Substitutions in a nanobody designed against ribonuclease H

The target is ribonuclease H from Bacteria candidate phyla: MLVHLYTDGGSRGNPGPSAIGFVIYKLDKFNKLDQLDQSGLCIGNTTNNVAEYKALIYALARCQELGAKQVNCFLDSLLVVNQLNGKFKIKDAKLIPLAQKIKTLEKNFEGVSYTYIPREKNRLADSLVNEALNYR

The starting nanobody, numbered sequentially along its chain, is: EVQLQASGGGLVQPGGSLRLSCAASGITSTILVMSWYRQAPGKQREVVATIDDRGETLYQDSVEGRFTISRDMAKNTVYLQMNSLKPEDTAVYFCNAQLESIPPVEYWGQGTQVTVSS

Here is the predicted structure of the unmutated complex.
């Protein structure tokens, strides 16, 4: 099963109260997106970048539970996409173990890809983050 | 057909400056990301600097503080201002553009030689 995964993470302050959001779509036989799941939840006080990485960790774990084999991930963070695609080095001590966890999760799939998208194309995941933060 | 034309390379002394430019033509969708890469002899091509559609930038550690990437959205052109050049910056510099699509589509320019030597 091929899924498209949209994730977002954010904080109010950096560091500050933080949340993650994600949306999982399955492509049907006509290449149309059918939503399988969505979630938003608070993750405590952290940074924007930690929240972005954790959103992906939670979402990939959920994709595995749903039986996905190929996961195409879409993020509006150029830094995270470039770090996960090996274009830029991860030097932040808080991010290194999170990236390692993502690398371990990738092994549960036949393939995982990371694509940068503009924020306006990630509105639902962003709204799940904001909704979680607003009702914390 | 999308084409990227890079220019502005040349020979400079250490401590000198160059400004690279890369104009994209034949564009049919939004350019999300423009980047400069470089490849020195015997080395793999590496990203030097990247700029997104919001103007947010990323730099390779070895050039941060010396190089500045910028773009003119109206002209579909990306620039690389290279200051305080070092012999280690000697390479062919390539521009790259990622257009909005699924899967993503990238286009490469030809490349322009930058040589830093005394």
């Amino acid at each position: 099963m091929l899924v498209h995964l949209y994730t977002d993470g954010g904080s109010r302050g950096n560091p500050g109260p933080s949340a993650i959001g994600f949306v999982i779509y399955k492509l049907d036989k006509f290449n149309k997106l059918d939503q399988l799941d969505q979630s938003g939840l608070c993750i405590g006080n952290t940074t924007n970048n930690v929240a972005e990485y954790k959103a992906l960790i939670y979402a990939l774990a959920r994709c595995q539970e749903l039986g996905a084999k190929q996961v195409n991930c879409f993020l509006d963070s150029l830094l995270v996409v470039n770090q996960l695609n090996g274009k830029f080095k991860i030097k932040d001590a808080k991010l290194i173990p999170l990236a390692q966890k993502i690398k371990t999760l990738e092994k549960n799939f036949e393939g995982v890809s990371y694509t940068y998208i503009p924020r306006e194309k990630n509105r639902l995941a962003d709204s799940l983050v904001n909704e979680a933060l607003n009702y914390r | 057909e999308v084409q990227l034309q890079a220019s502005g390379g040349g020979l400079v002394q250490p401590g000198g400056s160059l400004r690279l430019s890369c104009a994209a033509s034949g564009i049919t969708s939004t350019i999300l990301v423009m980047s400069w890469y470089r490849q020195a002899p015997g080395k793999q091509r590496e990203v030097v600097a990247t700029i997104d559609d919001r103007g947010e930038t990323l730099y390779q550690d070895s050039v941060e503080g010396r190089f500045t990437i910028s773009r003119d959205m109206a002209k579909n052109t990306v620039y690389l201002q290279m200051n305080s050049l070092k012999p280690e910056d000697t390479a062919v510099y390539f521009c790259n553009a990622q257009l909005e699509s699924i899967p993503p589509v990238e286009y490469w320019g030809q490349g322009t030689q930058v040589t830093v030597s005394s």

All structures here, and all judgments of whether binding rises, falls or holds, are computed rather than measured.

Problem 1. Arg54, in the binder's CDR2, hydrogen-bonds to the backbone of target Asp76 but lies near the similarly charged target Arg119. What does R54Y do?

Solution. Predicted affinity falls sharply, and the starting design remains the current lead. The variant cannot be placed reliably on the target, so its contacts are unknown. Arginine's hydrogen bond may be worth more than any relief from repulsion.

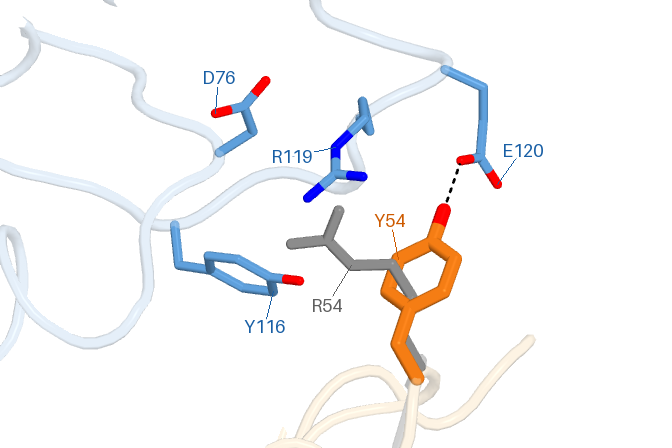
R54Y, with the old side chain in gray, the new one in orange, and target Asp76, Tyr116, Arg119 and Glu120 in blue. Dashes in these pictures mark polar contacts in a single prediction; the text counts only contacts that most of the models share.

Problem 2. Binder Leu58, in CDR2, rests against target Leu78, Leu79, Asn82 and Phe88. How does L58I fare?

Solution. The substitution is predicted to be neutral and is not kept. Ile58 retains the hydrophobic partners but misses Asn82, and binder Asp52 loses touch with target Leu78. This greasy patch seems to accept either isomer.

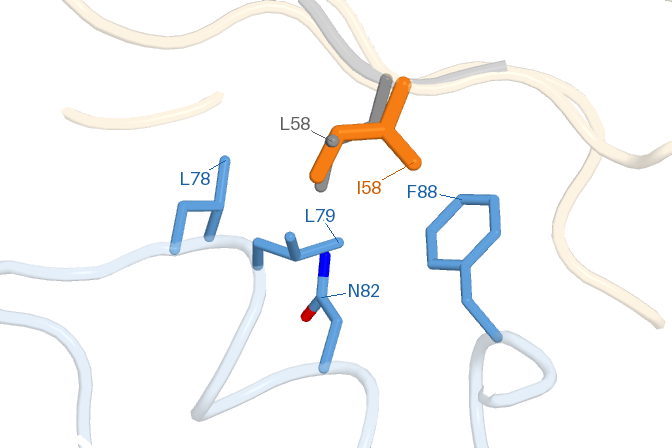
L58I beside target Leu78, Leu79, Asn82 and Phe88.

Problem 3. In CDR2, binder Asp52 lies against target Leu78 and Tyr116, hydrogen-bonding to the latter. What follows from lengthening it with D52E?

Solution. The variant is expected to be a weaker binder, so Asp52 stays. Glu52 makes the same contacts, which leaves the decline unexplained. Its extra methylene may be harder to accommodate.

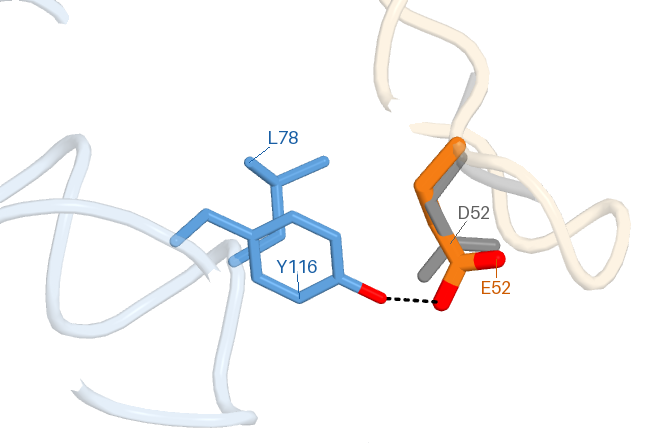
D52E with target Leu78 and Tyr116.

Problem 4. Leu32, in the binder's CDR1, touches target Pro118. Does L32I change anything?

Solution. Predicted affinity increases greatly, and this variant becomes the current lead. Ile32 meets target Tyr116 as well as Pro118. Elsewhere, binder Gln98 gains a hydrogen bond to the Tyr116 backbone, and binder Glu100 settles against target Lys121. Branching closer to the main chain probably improves the fit here.

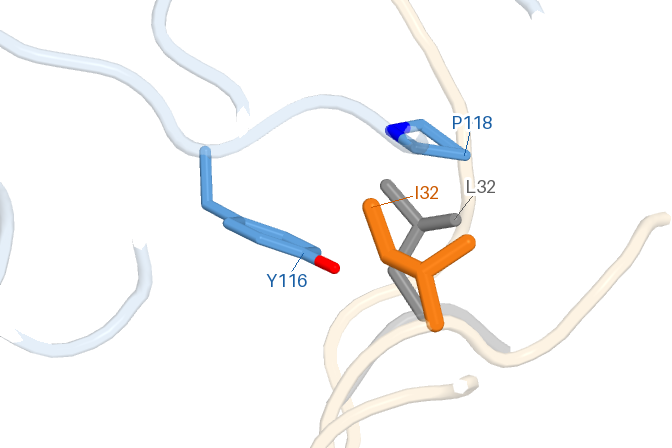
L32I next to target Tyr116 and Pro118.

Problem 5. In the current lead, Arg54 bonds to the backbone of target Asp76 and leans on the positively charged target Arg119. What happens when R54D reverses its charge?

Solution. The substitution is predicted to be strongly deleterious and is dropped. Asp54 makes no lasting contact with the target. As with tyrosine, the likely problem is the loss of arginine's long, flexible hydrogen-bond donor, and no salt bridge to Arg119 appears in compensation.

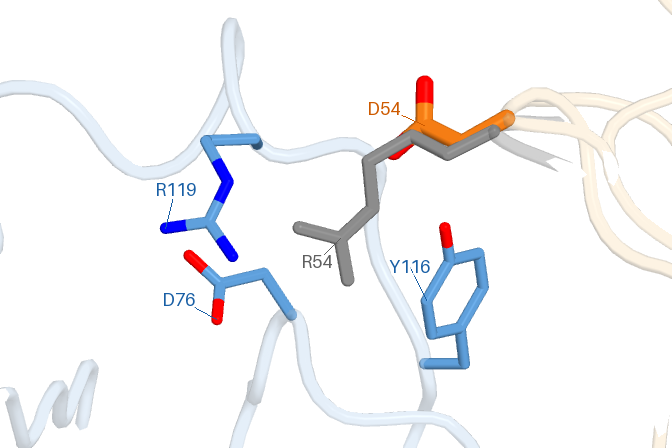
R54D with target Asp76, Tyr116 and Arg119.

Problem 6. Binder Gln98, in CDR3, hydrogen-bonds to the backbone of target Tyr116. What is the effect of Q98T?

Solution. It is expected to reduce affinity substantially, so Gln98 is retained. Thr98, probably too short, has no stable target partner. Binder Glu100 also stops packing against target Lys121, and binder Ile102 leaves target Phe74. A salt bridge gained between binder Glu106 and target Lys87 apparently cannot offset these wider changes.

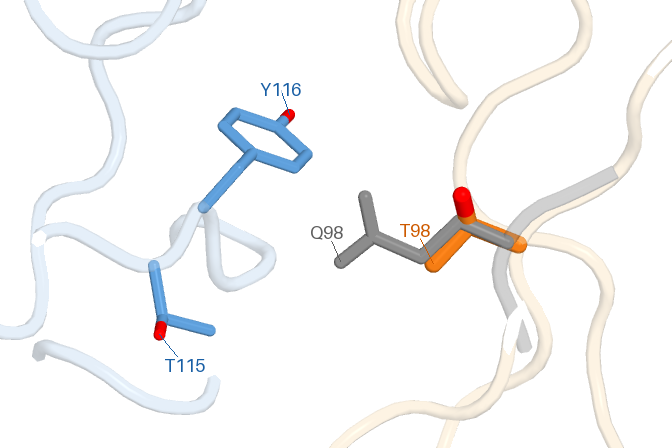
Q98T near target Thr115 and Tyr116.

Problem 7. Binder Glu56, in CDR2, grazes target Leu78, while Ile102 and Pro104 in CDR3 sit against target Phe74 and Thr115, respectively. How do E56D, I102S and P104G perform together?

Solution. Predicted affinity rises, and all three enter the current lead. Asp56 still only grazes Leu78, Ser102 has no persistent contact, and Gly104 just brushes Thr115. Binder Glu106 gains the salt bridge to target Lys87, while binder Gln98 loses its bond to the target backbone. A more flexible CDR3 may settle better, but this variant alone cannot assign credit to any one substitution.

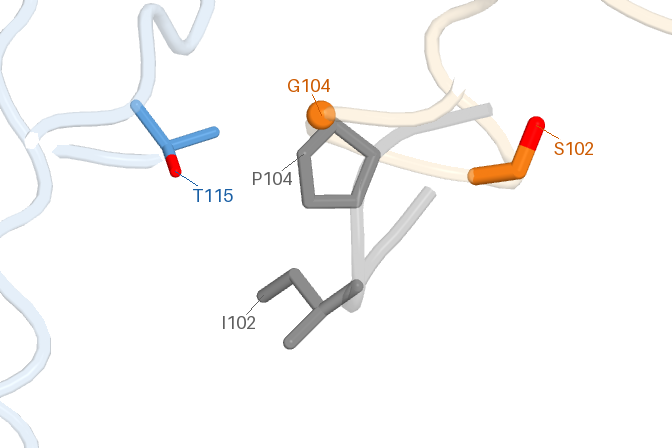
I102S and P104G near target Thr115, with the old binder superimposed on the new pose.

Problem 8. Binder Gly104 makes only glancing contact with target Thr115. What does restoring proline through G104P do?

Solution. This variant is expected to be a much weaker binder, and Gly104 stays. Pro104 presses on Thr115 again, binder Gln98 regains its hydrogen bond, and binder Glu64 pairs with target Lys91. However, binder Glu100 loses contact with target Pro118, and the bridge from binder Glu106 to target Lys87 breaks. The reversal shows that glycine matters in this background, perhaps because rigid proline holds CDR3 in a less favorable shape.

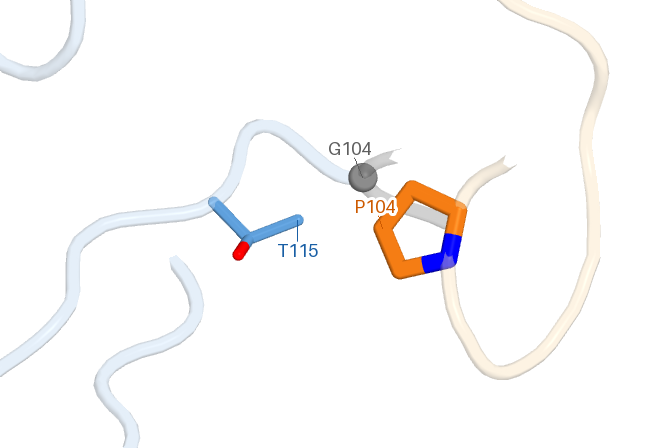
G104P beside target Thr115.

Problem 9. Binder Asp52 contacts target Leu78 and hydrogen-bonds to target Tyr116, binder Asp56 skims Leu78, and Glu106 in CDR3 pairs with target Lys87. What comes of combining D52E, D56T and E106N?

Solution. Predicted affinity decreases steeply, leaving the current lead unchanged. Glu52 keeps its packing but lacks the hydrogen bond, and neither Thr56 nor Asn106 holds on to the target. Losing the salt bridge plausibly adds to the penalty seen earlier for D52E, though the shares cannot be separated.

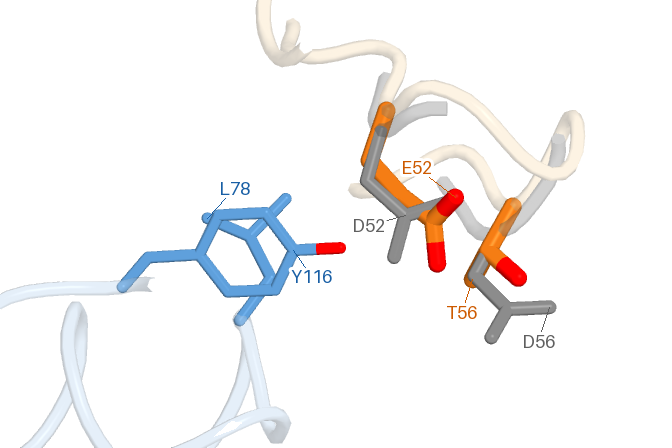
D52E and D56T with target Leu78 and Tyr116.

Problem 10. In the binder's CDR2, Thr50 and Leu58 both touch target Leu78 and Phe88, with Leu58 also reaching target Leu79 and Asn82. Binder Asp53 hydrogen-bonds to target Tyr116 near target Glu120. How do the aromatic substitutions T50Y, D53Y and L58F fare as a set?

Solution. They are expected to reduce affinity greatly, and none is kept. Tyr50 retains the contacts of Thr50, while Phe58 keeps only Leu79 and Phe88. Tyr53 trades Tyr116 for packing against target Pro118 and hydrogen bonds to Glu120 and the backbone of target Arg119. Binder Asp52 loses both Leu78 and Tyr116, suggesting that the combined bulk displaces CDR2.

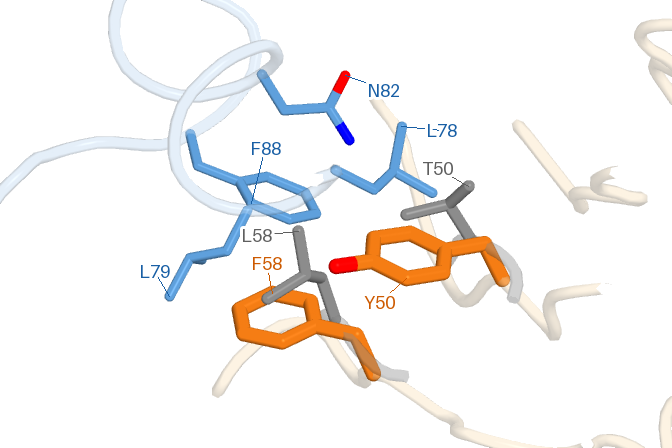
L58F and T50Y among target Leu78, Leu79, Asn82 and Phe88.

Problem 11. Pro103, in the binder's CDR3, only brushes target Thr115 and Ile117. What is the result of P103D?

Solution. The substitution is predicted to be highly deleterious, so Pro103 remains. No dependable bound arrangement emerges, and proline's light contacts do not explain so large an effect. It may shape the loop, or a negative charge may be unwelcome here.

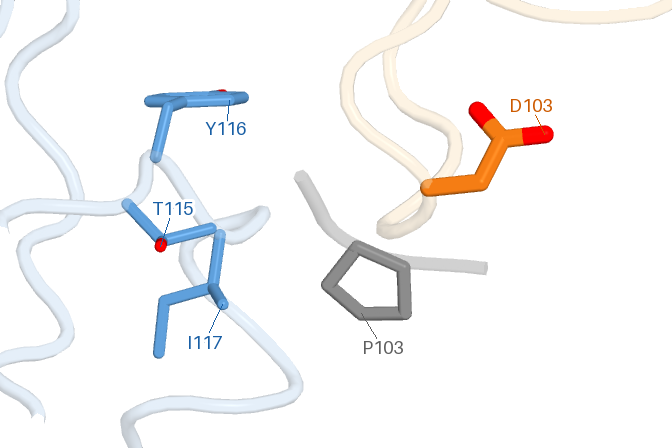
P103D near target Thr115, Tyr116 and Ile117.

Problem 12. Binder Asp52 sits against target Leu78 and Tyr116, with a hydrogen bond to the tyrosine. What happens when D52N replaces its carboxylate with an amide?

Solution. The substitution is expected to enhance affinity and joins the current lead. Asn52 has the same contacts, so they do not account for the gain. A neutral group probably costs less to shield from water beside Leu78, which also fits the poorer showing of the longer, still charged glutamate.

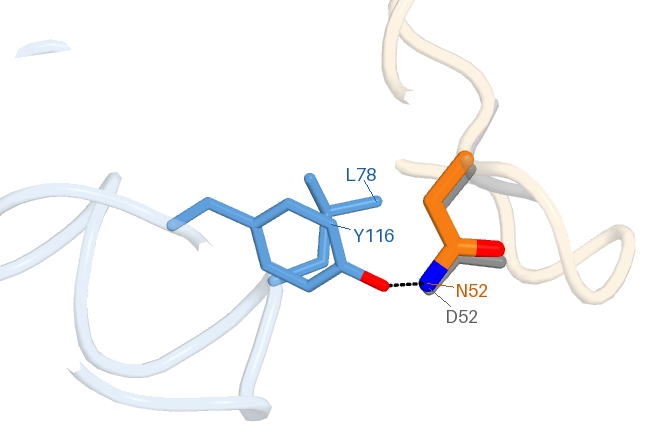
D52N beside target Leu78 and Tyr116.

Problem 13. Binder Asp53 hydrogen-bonds to target Tyr116 and lies close to target Glu120, another acid. How does D53P compare?

Solution. Predicted affinity falls a long way, and Asp53 is retained. Pro53 makes no sustained contact, binder Asn52 no longer packs against Tyr116, and binder Arg54 loses its bond to target Asp76. Proline's side chain cannot hydrogen-bond, and its ring likely distorts the neighboring loop.

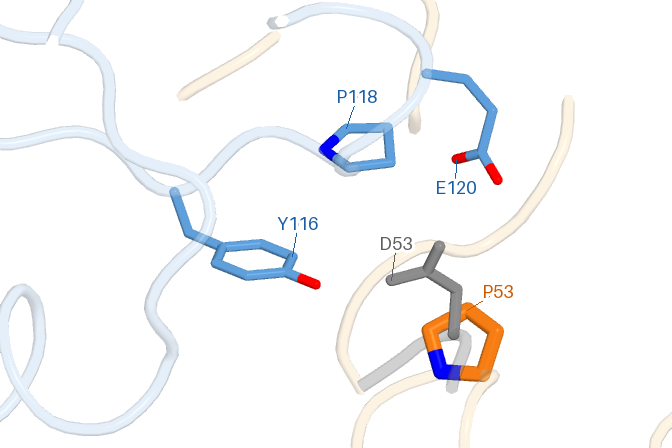
D53P with target Tyr116, Pro118 and Glu120.

Problem 14. Binder Asp56 has marginal contact with target Leu78. What does returning to glutamate with D56E do?

Solution. Predicted affinity is essentially unchanged, and the current lead keeps Asp56. Glu56 touches Leu78 just as lightly, which suggests that the gain in variant 7 came mainly from CDR3.

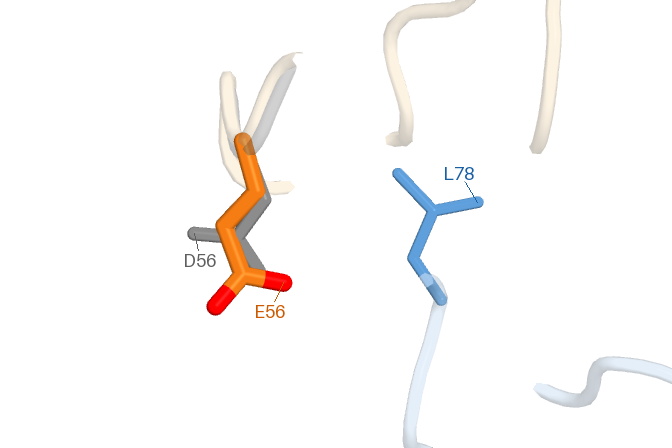
D56E near target Leu78.

Problem 15. Binder Val33, in CDR1, rests on target Leu78 and Tyr116. Binder Arg54 engages target Asp76 and Arg119, and binder Asp56 grazes Leu78. What do V33W, R54Y and D56M do together?

Solution. The variant is expected to be a far weaker binder and is set aside. Its placement is too uncertain to reveal contacts. R54Y alone had a similar effect on the starting design and may be sufficient here, although tryptophan could also crowd the interface.

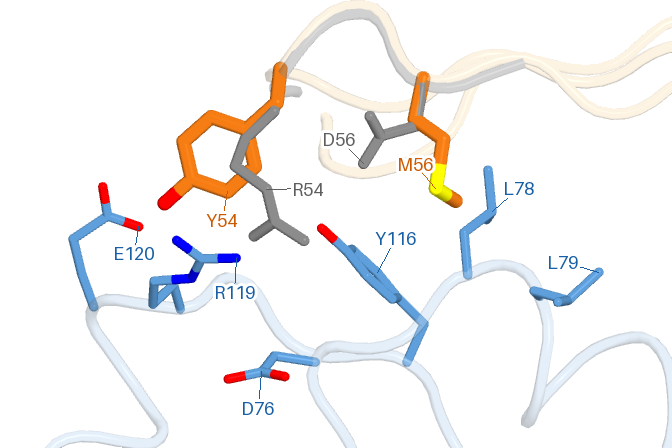
R54Y and D56M, with the variant superimposed on the earlier design's pose, near target Asp76, Leu78, Tyr116 and Arg119.

The best design overall is variant 12, which carries L32I, D52N, E56D, I102S and P104G. It has a confidently modelled interface and is expected to be a much stronger binder than the starting nanobody.

Its sequence is: EVQLQASGGGLVQPGGSLRLSCAASGITSTIIVMSWYRQAPGKQREVVATINDRGDTLYQDSVEGRFTISRDMAKNTVYLQMNSLKPEDTAVYFCNAQLESSPGVEYWGQGTQVTVSS

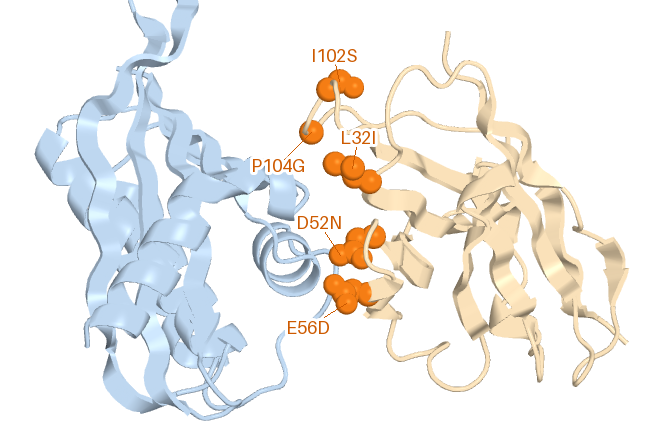
The whole final complex, with the target in pale blue, the binder in pale orange, and side chains that differ from the start as orange spheres.

The predictions favor a binder that covers target Leu78, Phe88, Tyr116 and Pro118 with modestly sized side chains: Ile32, Val33, Thr50, and leucine or isoleucine at position 58. In CDR2 they favor a short, neutral amide at 52 and aspartate at 53, both hydrogen-bonding to target Tyr116, with arginine at 54 reaching the backbone of target Asp76. Either acid serves at binder position 56.

Around this core, binder Asp61, Glu100 and Glu106 form modelled salt bridges with target Lys91, Lys121 and Lys87, respectively, and the binder's framework residues Tyr37 and Val47 also meet Lys87. In CDR3, the predictions prefer Gln98 and Pro103 together with a flexible Gly104. They argue against lengthening residue 52, replacing Asp53 or Arg54 merely because a like charge is nearby, loading CDR2 with aromatic rings, or placing proline at 53 or 104.